Nanobody design against a lytic transglycosylase

The target is a lytic transglycosylase from Alphaproteobacteria: MIANLLSLVFIALQAAPGATDAAPPASAAVQTPSPLPADQQGALRCSAAFALIADRQRQGDEAALAYPPLGERGREFFVQSGARLMDDAGLTRETIALRMRVEANRILEEGSLDEIMPPCLLLLEASGL

The starting nanobody, numbered sequentially and not by an antibody scheme, is: EVQLVESGGGLVQPGGSLTLSCAASGSTSSILTMAWYRQAPGKKRELVAEIWNFGLILYMDSVKGRFTISRDNAKNSVYLQMNSLRAEDTAVYYCAAFALVSRRKAEEHWGQGTLVTVSS

Co-folded model of the target and the binder:
Amino acid sequence: MIANLLSLVFIALQAAPGATDAAPPASAAVQTPSPLPADQQGALRCSAAFALIADRQRQGDEAALAYPPLGERGREFFVQSGARLMDDAGLTRETIALRMRVEANRILEEGSLDEIMPPCLLLLEASGL
Amino acid sequence: EVQLVESGGGLVQPGGSLTLSCAASGSTSSILTMAWYRQAPGKKRELVAEIWNFGLILYMDSVKGRFTISRDNAKNSVYLQMNSLRAEDTAVYYCAAFALVSRRKAEEHWGQGTLVTVSS
């Protein structure tokens, strides 16, 4: 009686070809742009702060509703500031969009939204919006 | 978690029009922006249009005046109306959402893409 069991051990570890990393503009988001002068960086930061507050106001957040309404005024501030960034720093609309998302995330991570809102509101008033 | 499903891609002739749709589901109240990106063969993915919840809209220069992004908050959907299509608009179009994943962080979320081919 002969048991003839040939066990062939195949090394089945193949690295599958990576799925294309179809997700990023995350790679574009990882691409932190060069620093801006302080006034331009401040304008982007305030624009991002207004966007965060306006979104919370739209959702009925009581703390956010204690600020002035920022849906229209926040958009106008961003348009004005964005035009200056394109003129003075040569930024494209795509780069400005990226910088807005980066600034919004920085504000969230720092937990700094309520700290920066008072000086940002002063800047908004000074801009006539 | 936010999930995004694109539709409306297809074959169209130059000068034609097409409407892309993206339906968002899941934690849609956490979405701050919705956007369309595109990636042509051999090229980097690029922003086409972006819309923030409070109404801010941004377009890349080459599509401004031809493409219109819009949002239906009741349906949690974003649309891209593409007019006067050109061969260089051929790409896979991706819907994206920049959405809160915690009180301290927002991340990009992506659909699977829909192919637009502009050819005779």

The structures and binding effects described here, however plausible, are predictions and not measurements.

Round 1 makes R104V and K105S in the binder's CDR3. Arg104 hydrogen-bonds to the backbone of target Glu109 through both its main chain and its side chain, while Lys105 only grazes target Asn105, Leu108 and Glu109. The pair is predicted to be strongly affinity-reducing and is dropped. No reliable bound structure emerges. Losing the arginine's side-chain bond may contribute, but the two substitutions cannot be separated.

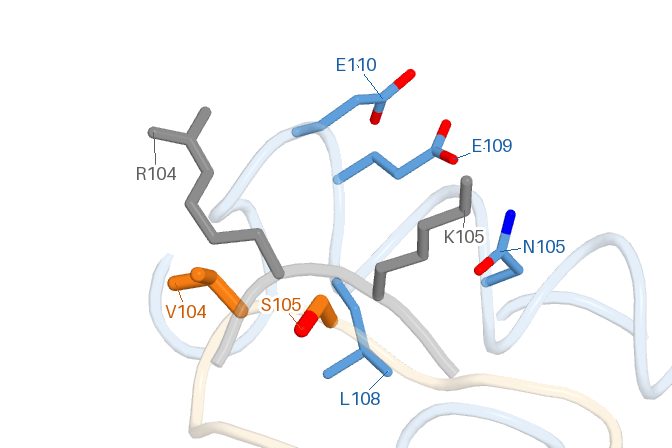
R104V and K105S near target Asn105, Leu108 and Glu109, with old side chains in gray, new ones in orange and target residues in blue. Each close-up shows one of several predicted models, with close polar atoms joined by dashes; some don't hold up in repeat predictions, and the text doesn't count them.

Round 2 combines E50I in CDR2 with E108W in CDR3. Both glutamates form salt bridges with target Arg101. After these substitutions, the binder is expected to show a large loss in affinity relative to the running best, still the starting design. The variant cannot be placed with confidence, probably because two hydrophobic side chains leave the arginine's charge uncompensated.

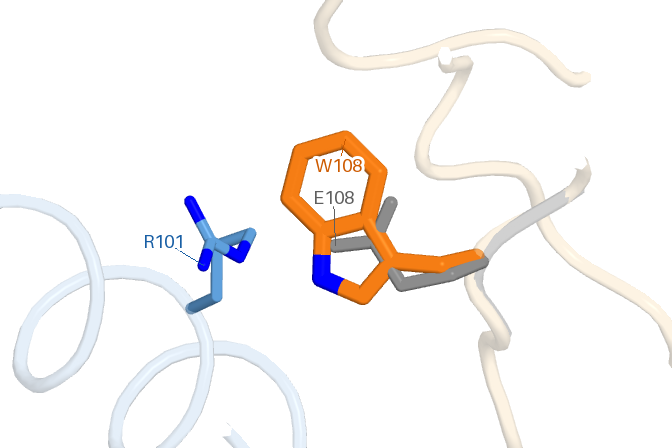
E108W beside target Arg101, with the variant laid onto the earlier pose.

Round 3 tries E50R and F54Y. Binder Glu50 pairs with target Arg101, and binder Phe54 rests against target Ala51, Ala54, Gly71, Gly74 and Arg75, with a backbone hydrogen bond to Arg75. With both installed, the nanobody is predicted to be a far inferior binder. Its binding mode is uncertain. Repulsion between the new arginine and target Arg101 is a likely cause, though the tyrosine's hydroxyl could also be at fault.

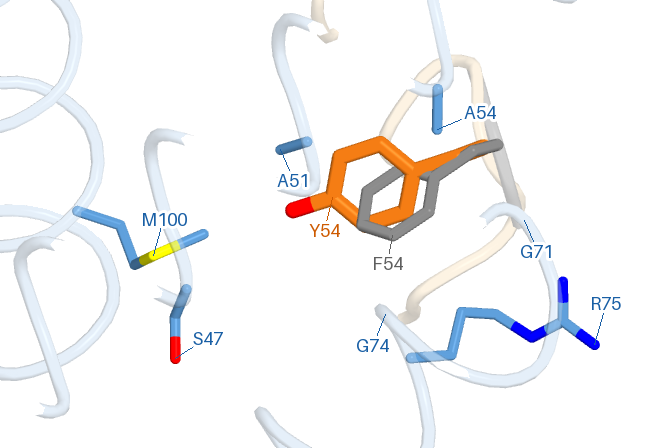
F54Y overlaid on the earlier pose, among target Ala51, Ala54, Gly74 and Arg75.

Round 4 makes L56D in CDR2, where the leucine lies against target Arg75 and Phe78. Modelled target engagement is sharply reduced relative to the running best. The aspartate touches the same residues, but the binder shifts and its Leu47 loses a backbone hydrogen bond to target Glu94. Burying a carboxylate beside an aromatic ring probably costs more than the nearby arginine repays.

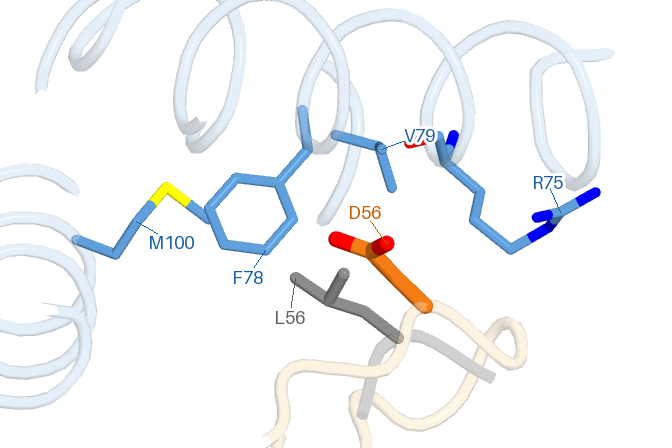
L56D with target Arg75, Phe78, Val79 and Met100.

Round 5 tests F54K, replacing the ring that covers the target's alanines and glycines beside Arg75. The prediction classes this mutant as strongly affinity-reducing. It has no dependable pose, and a plausible reason is that lysine brings a positive charge close to target Arg75 while giving up the ring's packing.

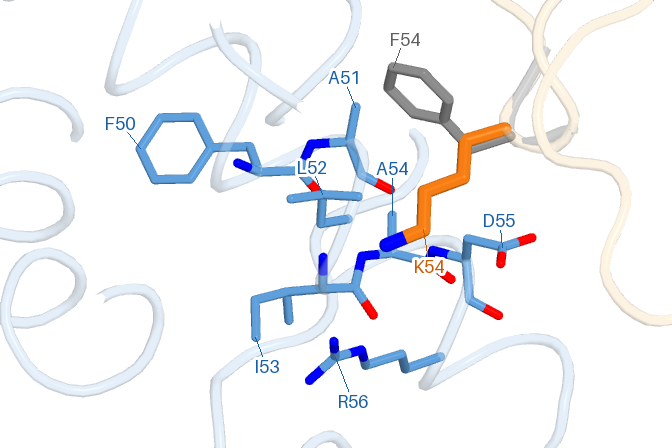
F54K laid onto the earlier pose, alongside target Ala51, Ala54 and Asp55.

Round 6 makes Y59E at a CDR2 position that only brushes target Arg93. After Y59E, the binder shows a predicted gain in affinity, and this variant becomes the running best. Glu59 also makes only marginal contact, but the pose adjusts and binder Arg104 now packs against target Glu109. Longer-range attraction to target Arg93 may help, although the direct contacts do not explain the gain.

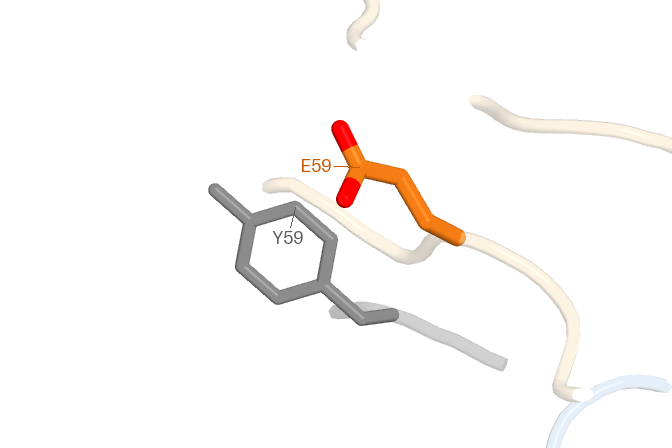
Y59E, with no target residue near enough to be drawn.

Round 7 pairs F54D with L58I. Binder Phe54 sits on target Ala51, Ala54, Gly71 and Arg75, and binder Leu58 on target Phe78 and Ala97. With these installed, the nanobody is expected to prove a roughly equivalent binder, and neither is kept. Ile58 retains the leucine's partners, while Asp54 touches target Ala51, Ala54 and Asp55 and keeps the backbone bond to Arg75. The shifted binder gains packing on target Arg101 but loses hydrogen bonds to Gln59 and Glu109. A ring at position 54 thus seems dispensable here, perhaps because an acid suits the neighborhood of target Arg75 better than lysine does.

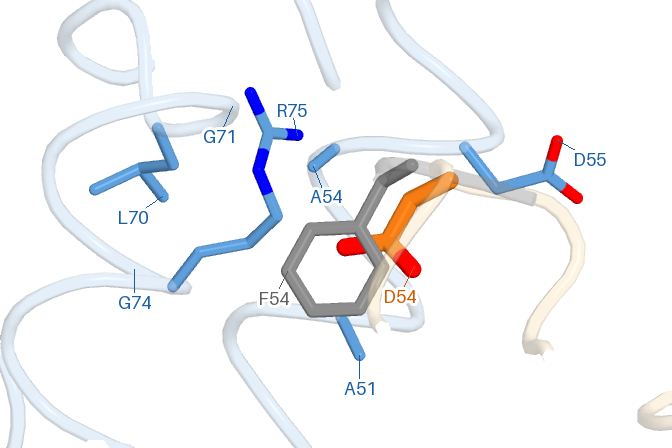
F54D among target Ala51, Ala54, Asp55 and Arg75.

Round 8 makes L100V, shortening a CDR3 side chain that contacts target Leu108. Computed target engagement is comparable to the running best, so leucine stays. Valine still reaches target Leu108, and contacts are traded elsewhere: binder Phe54, for example, picks up target Phe78 as binder Leu58 lets go of it. Either aliphatic residue appears adequate.

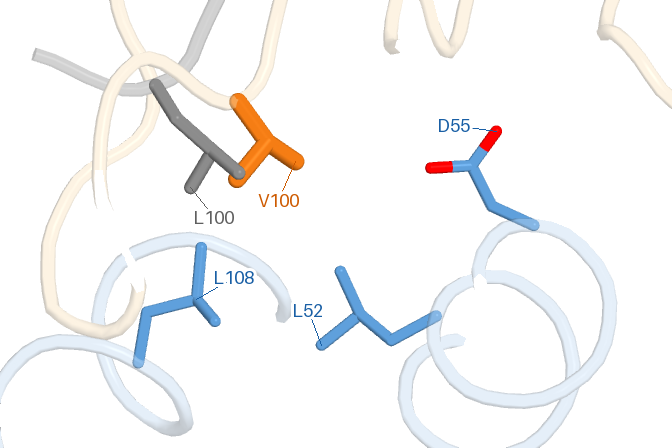
L100V with target Leu52, Asp55 and Leu108.

Round 9 combines E59Y with R104T. Binder Glu59 skims target Arg93, and binder Arg104 both packs against and hydrogen-bonds to target Glu109. The mutant is predicted to be affinity-reducing and is set aside. Thr104 keeps only the bond between main chains, and binder Met60 loses contact with target Arg93 and Glu94. Undoing round 6 and removing the arginine's long reach may both contribute.

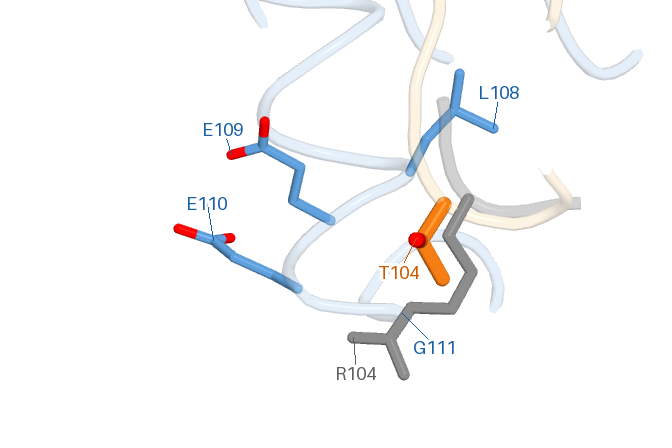
R104T beside target Leu108, Glu109, Glu110 and Gly111.

Round 10 makes W52Q and L56M in CDR2. Trp52 lies on target Ala51 and Met100, and Leu56 on target Arg75 and Phe78. After the two substitutions, the binder is predicted to lose much affinity relative to the running best. No trustworthy complex is obtained. Glutamine probably cannot replace the broad nonpolar face of the indole, though the methionine's share is unknown.

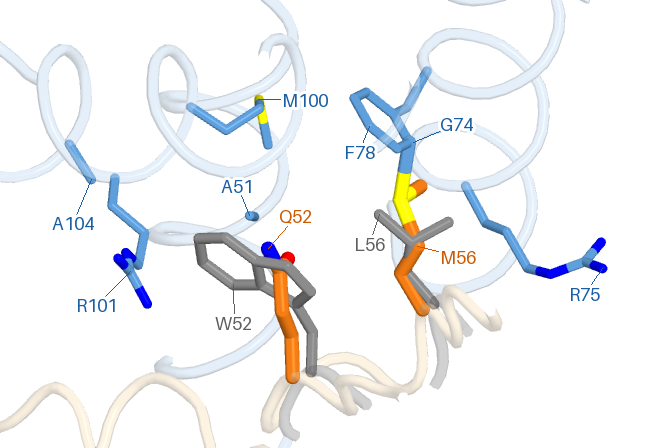
W52Q and L56M with target Ala51, Arg75, Phe78 and Met100.

Round 11 tries L56K with R103L. Binder Leu56 contacts target Arg75 and Phe78, while Arg103 in CDR3 sits near the like charge of target Arg56. With both in place, the modelled nanobody is a far inferior binder. Lys56 hardly reaches target Arg75, Leu103 just grazes target Leu108, and binder Met60 and Arg104 lose packing despite some new contacts elsewhere. Any relief of repulsion at 103 may be outweighed by placing lysine near target Arg75.

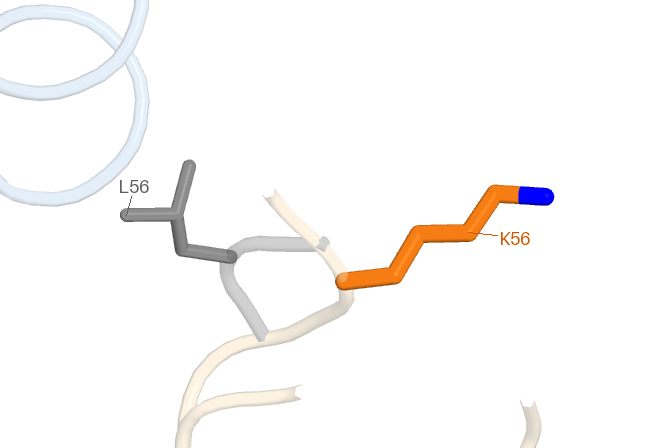
L56K with the old binder laid onto the new pose and no target residue close enough to draw.

Round 12 makes L58Y, where the binder's leucine meets target Phe78 and Ala97. Predicted target engagement falls far below the running best. The tyrosine leaves both partners for target Arg93, and binder Met60 comes away from target Arg93 and Glu94. Either the ring's size or its polar hydroxyl could be a poor match for this nonpolar patch.

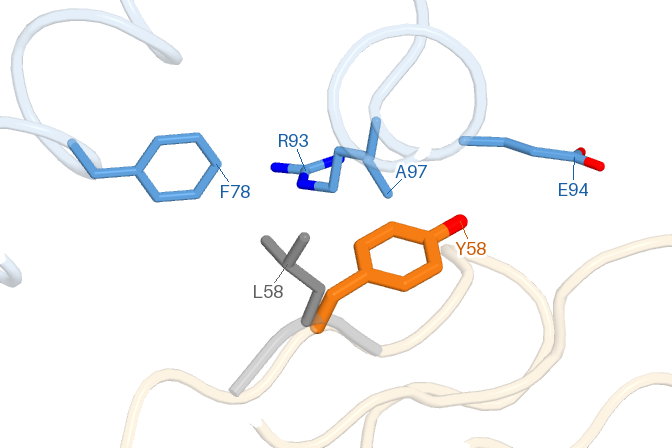
L58Y with target Phe78, Arg93, Glu94 and Ala97.

Round 13 introduces W52Y and N53Y. Binder Trp52 covers target Ala51 and Met100, while binder Asn53 hydrogen-bonds to target Asp55 and leans on Arg58. The computed classification is strongly affinity-reducing. With no reliable pose to inspect, the cause is uncertain: tyrosine may fill too little space at 52, too much at 53, or both.

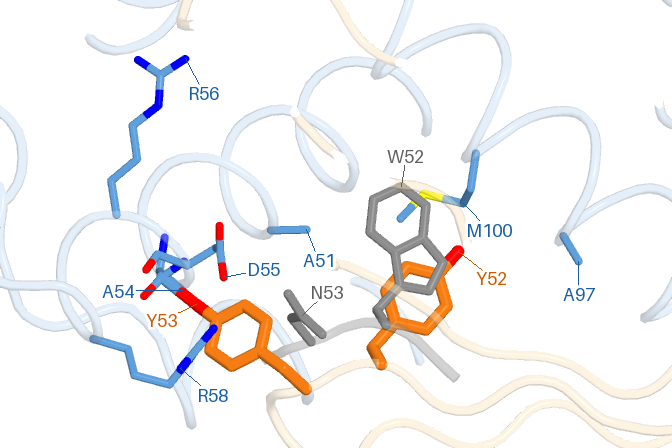
W52Y and N53Y near target Ala51, Asp55, Arg58 and Met100.

Round 14 makes G55A and L56Q. Binder Gly55 lies at the fringe of target Arg75, and binder Leu56 rests on that arginine and on target Phe78. After this pair, a large loss in affinity is expected. Both new residues keep the old partners, but binder Phe54 loses its backbone bond to target Arg75 as the pose moves. Alanine may distort the CDR2 turn, or the polar glutamine may sit poorly against the aromatic ring.

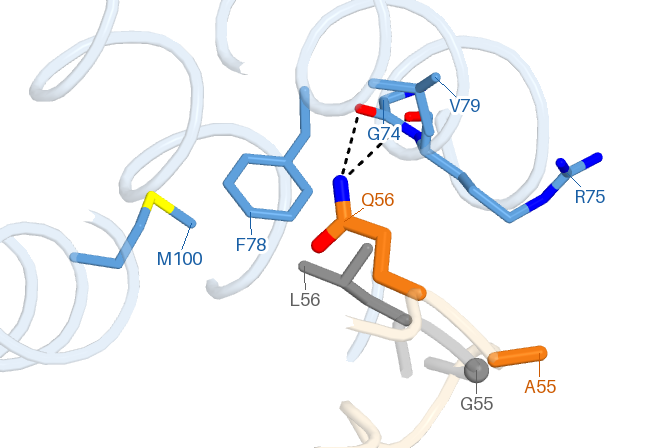
G55A and L56Q beside target Gly74, Arg75 and Phe78.

Round 15 combines N53S with L58F. Binder Asn53 bonds to target Asp55 and touches Arg58, and binder Leu58 contacts target Phe78 and Ala97. With these installed, the nanobody is predicted to be a superior binder, and both join Y59E in the running best. Ser53 preserves the hydrogen bond, Phe58 adds target Ile96 to the leucine's partners, and binder Ser30 now bonds to target Asp55 and Gln59 as Ser29 releases Gln59. Fuller nonpolar packing is a plausible reason, though neither substitution is isolated. The ring's fit suggests that the hydroxyl is the difficulty in round 12.

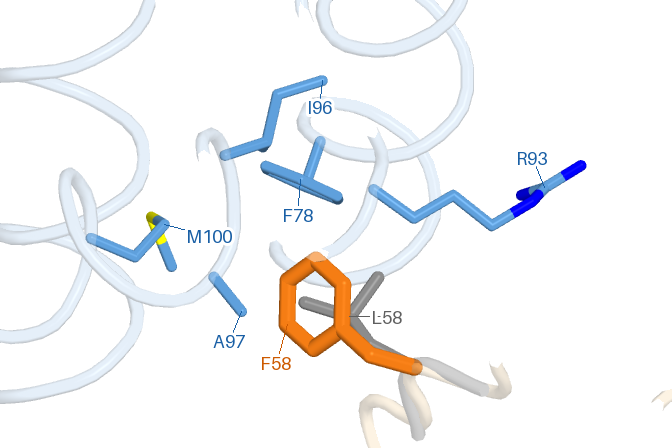
L58F with target Phe78, Ile96, Ala97 and Met100.

Round 16 makes L56G and A99V. Binder Leu56 still lies against target Arg75 and Phe78, while Ala99 in CDR3 has no consistent target contact. Modelled target engagement improves on the running best, and both substitutions carry forward. Gly56 scarcely touches the target and Val99 makes no steady contact, but binder Trp52 and Phe54 now reach target Phe78, and binder Leu100 moves from target Leu108 to Leu52. Glycine may let the neighboring rings close in without burying a polar group, as aspartate, lysine or glutamine would. An indirect effect of the valine is also possible.

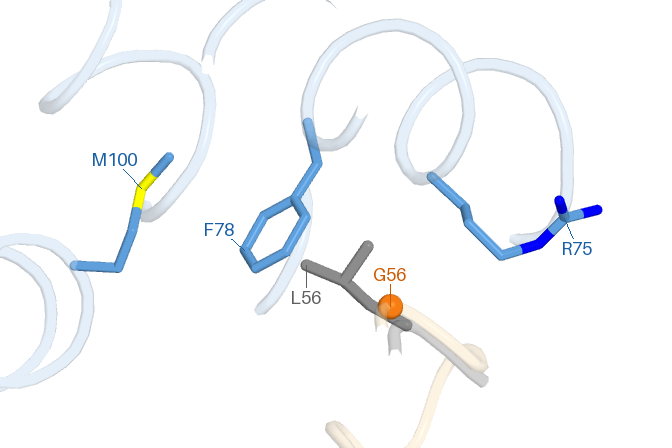
L56G with target Arg75, Phe78 and Met100.

Round 17 tries G56L and F58L. Binder Gly56 is barely in contact with target Arg75 and Phe78, and binder Phe58 spans target Phe78, Ile96 and Ala97. The double reversion is predicted to be affinity-reducing and is not kept. Leu56 regains its packing, but Leu58 misses target Ile96, and binder Trp52 and Phe54 withdraw from target Phe78. Since Val99 is still present, it seems insufficient by itself to hold those rings in place.

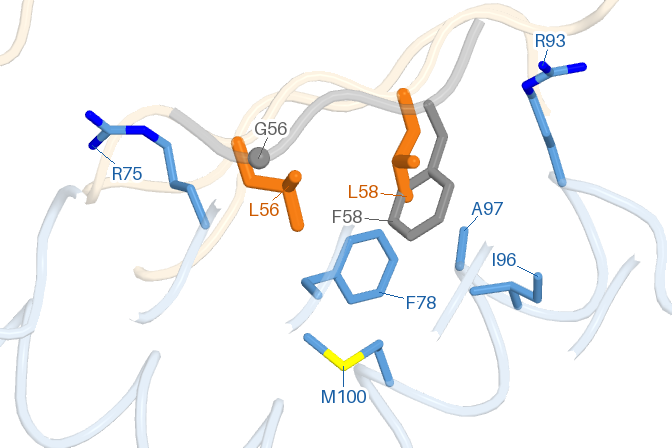
G56L and F58L among target Arg75, Phe78, Ile96 and Ala97.

Round 18 makes W52M, where the binder's tryptophan now contacts target Ala51, Phe78, Met100, Arg101 and Ala104. After W52M, the binder is expected to show a large loss in affinity relative to the running best. No convincing pose remains. This single substitution suggests that hydrophobicity alone is not enough, and that the site needs the indole's size and flat shape.

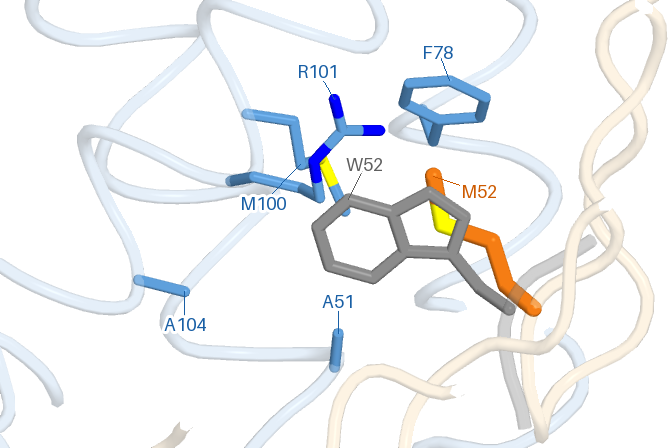
W52M with target Ala51, Phe78, Met100, Arg101 and Ala104.

The best design overall comes from round 16 and carries N53S, L56G, L58F, Y59E and A99V. It is predicted to bind far better than the start, with a confidently modelled interface. Its sequence is: EVQLVESGGGLVQPGGSLTLSCAASGSTSSILTMAWYRQAPGKKRELVAEIWSFGGIFEMDSVKGRFTISRDNAKNSVYLQMNSLRAEDTAVYYCAAFVLVSRRKAEEHWGQGTLVTVSS

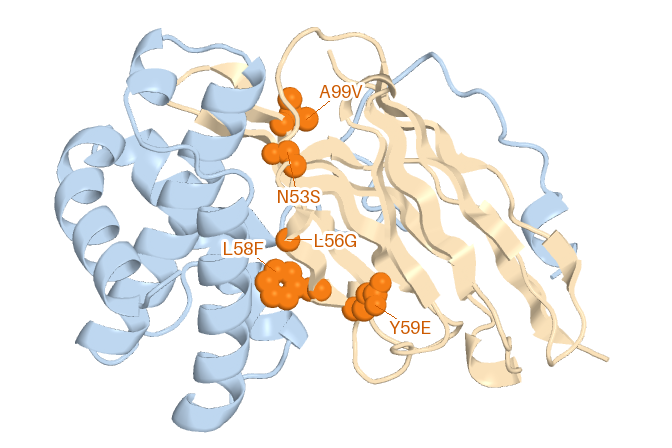
The final complex, with the target in pale blue, the binder in pale orange and the side chains that differ from the start as orange spheres.

The predictions favor an aromatic CDR2 laid across the target's helices. Binder Trp52 is central, covering target Ala51, Phe78 and Met100, and every variant that replaces it fares far worse. Phenylalanine at binder position 58 suits the patch formed by target Phe78, Ile96 and Ala97. Binder Phe54 adds packing and a backbone bond to target Arg75, although aspartate is tolerated there alongside L58I. A small hydrogen-bonding residue at binder position 53 and glycine at 56 fit this arrangement, with the caution that each arrives as half of a pair.

Around that core, the predictions favor keeping binder Glu50 and Glu108, which both start out paired with target Arg101, though only Glu50 holds that bridge in the best design. They also favor binder Glu59 near target Arg93, leucine or valine at binder position 100, and binder Arg104 reaching the target backbone around Glu109. The binder changes they disfavor are lysine at 54, aspartate at 56 and tyrosine at 58 and, on the weaker evidence of paired substitutions, arginine at 50, a bulky residue at 53, and lysine or glutamine at 56.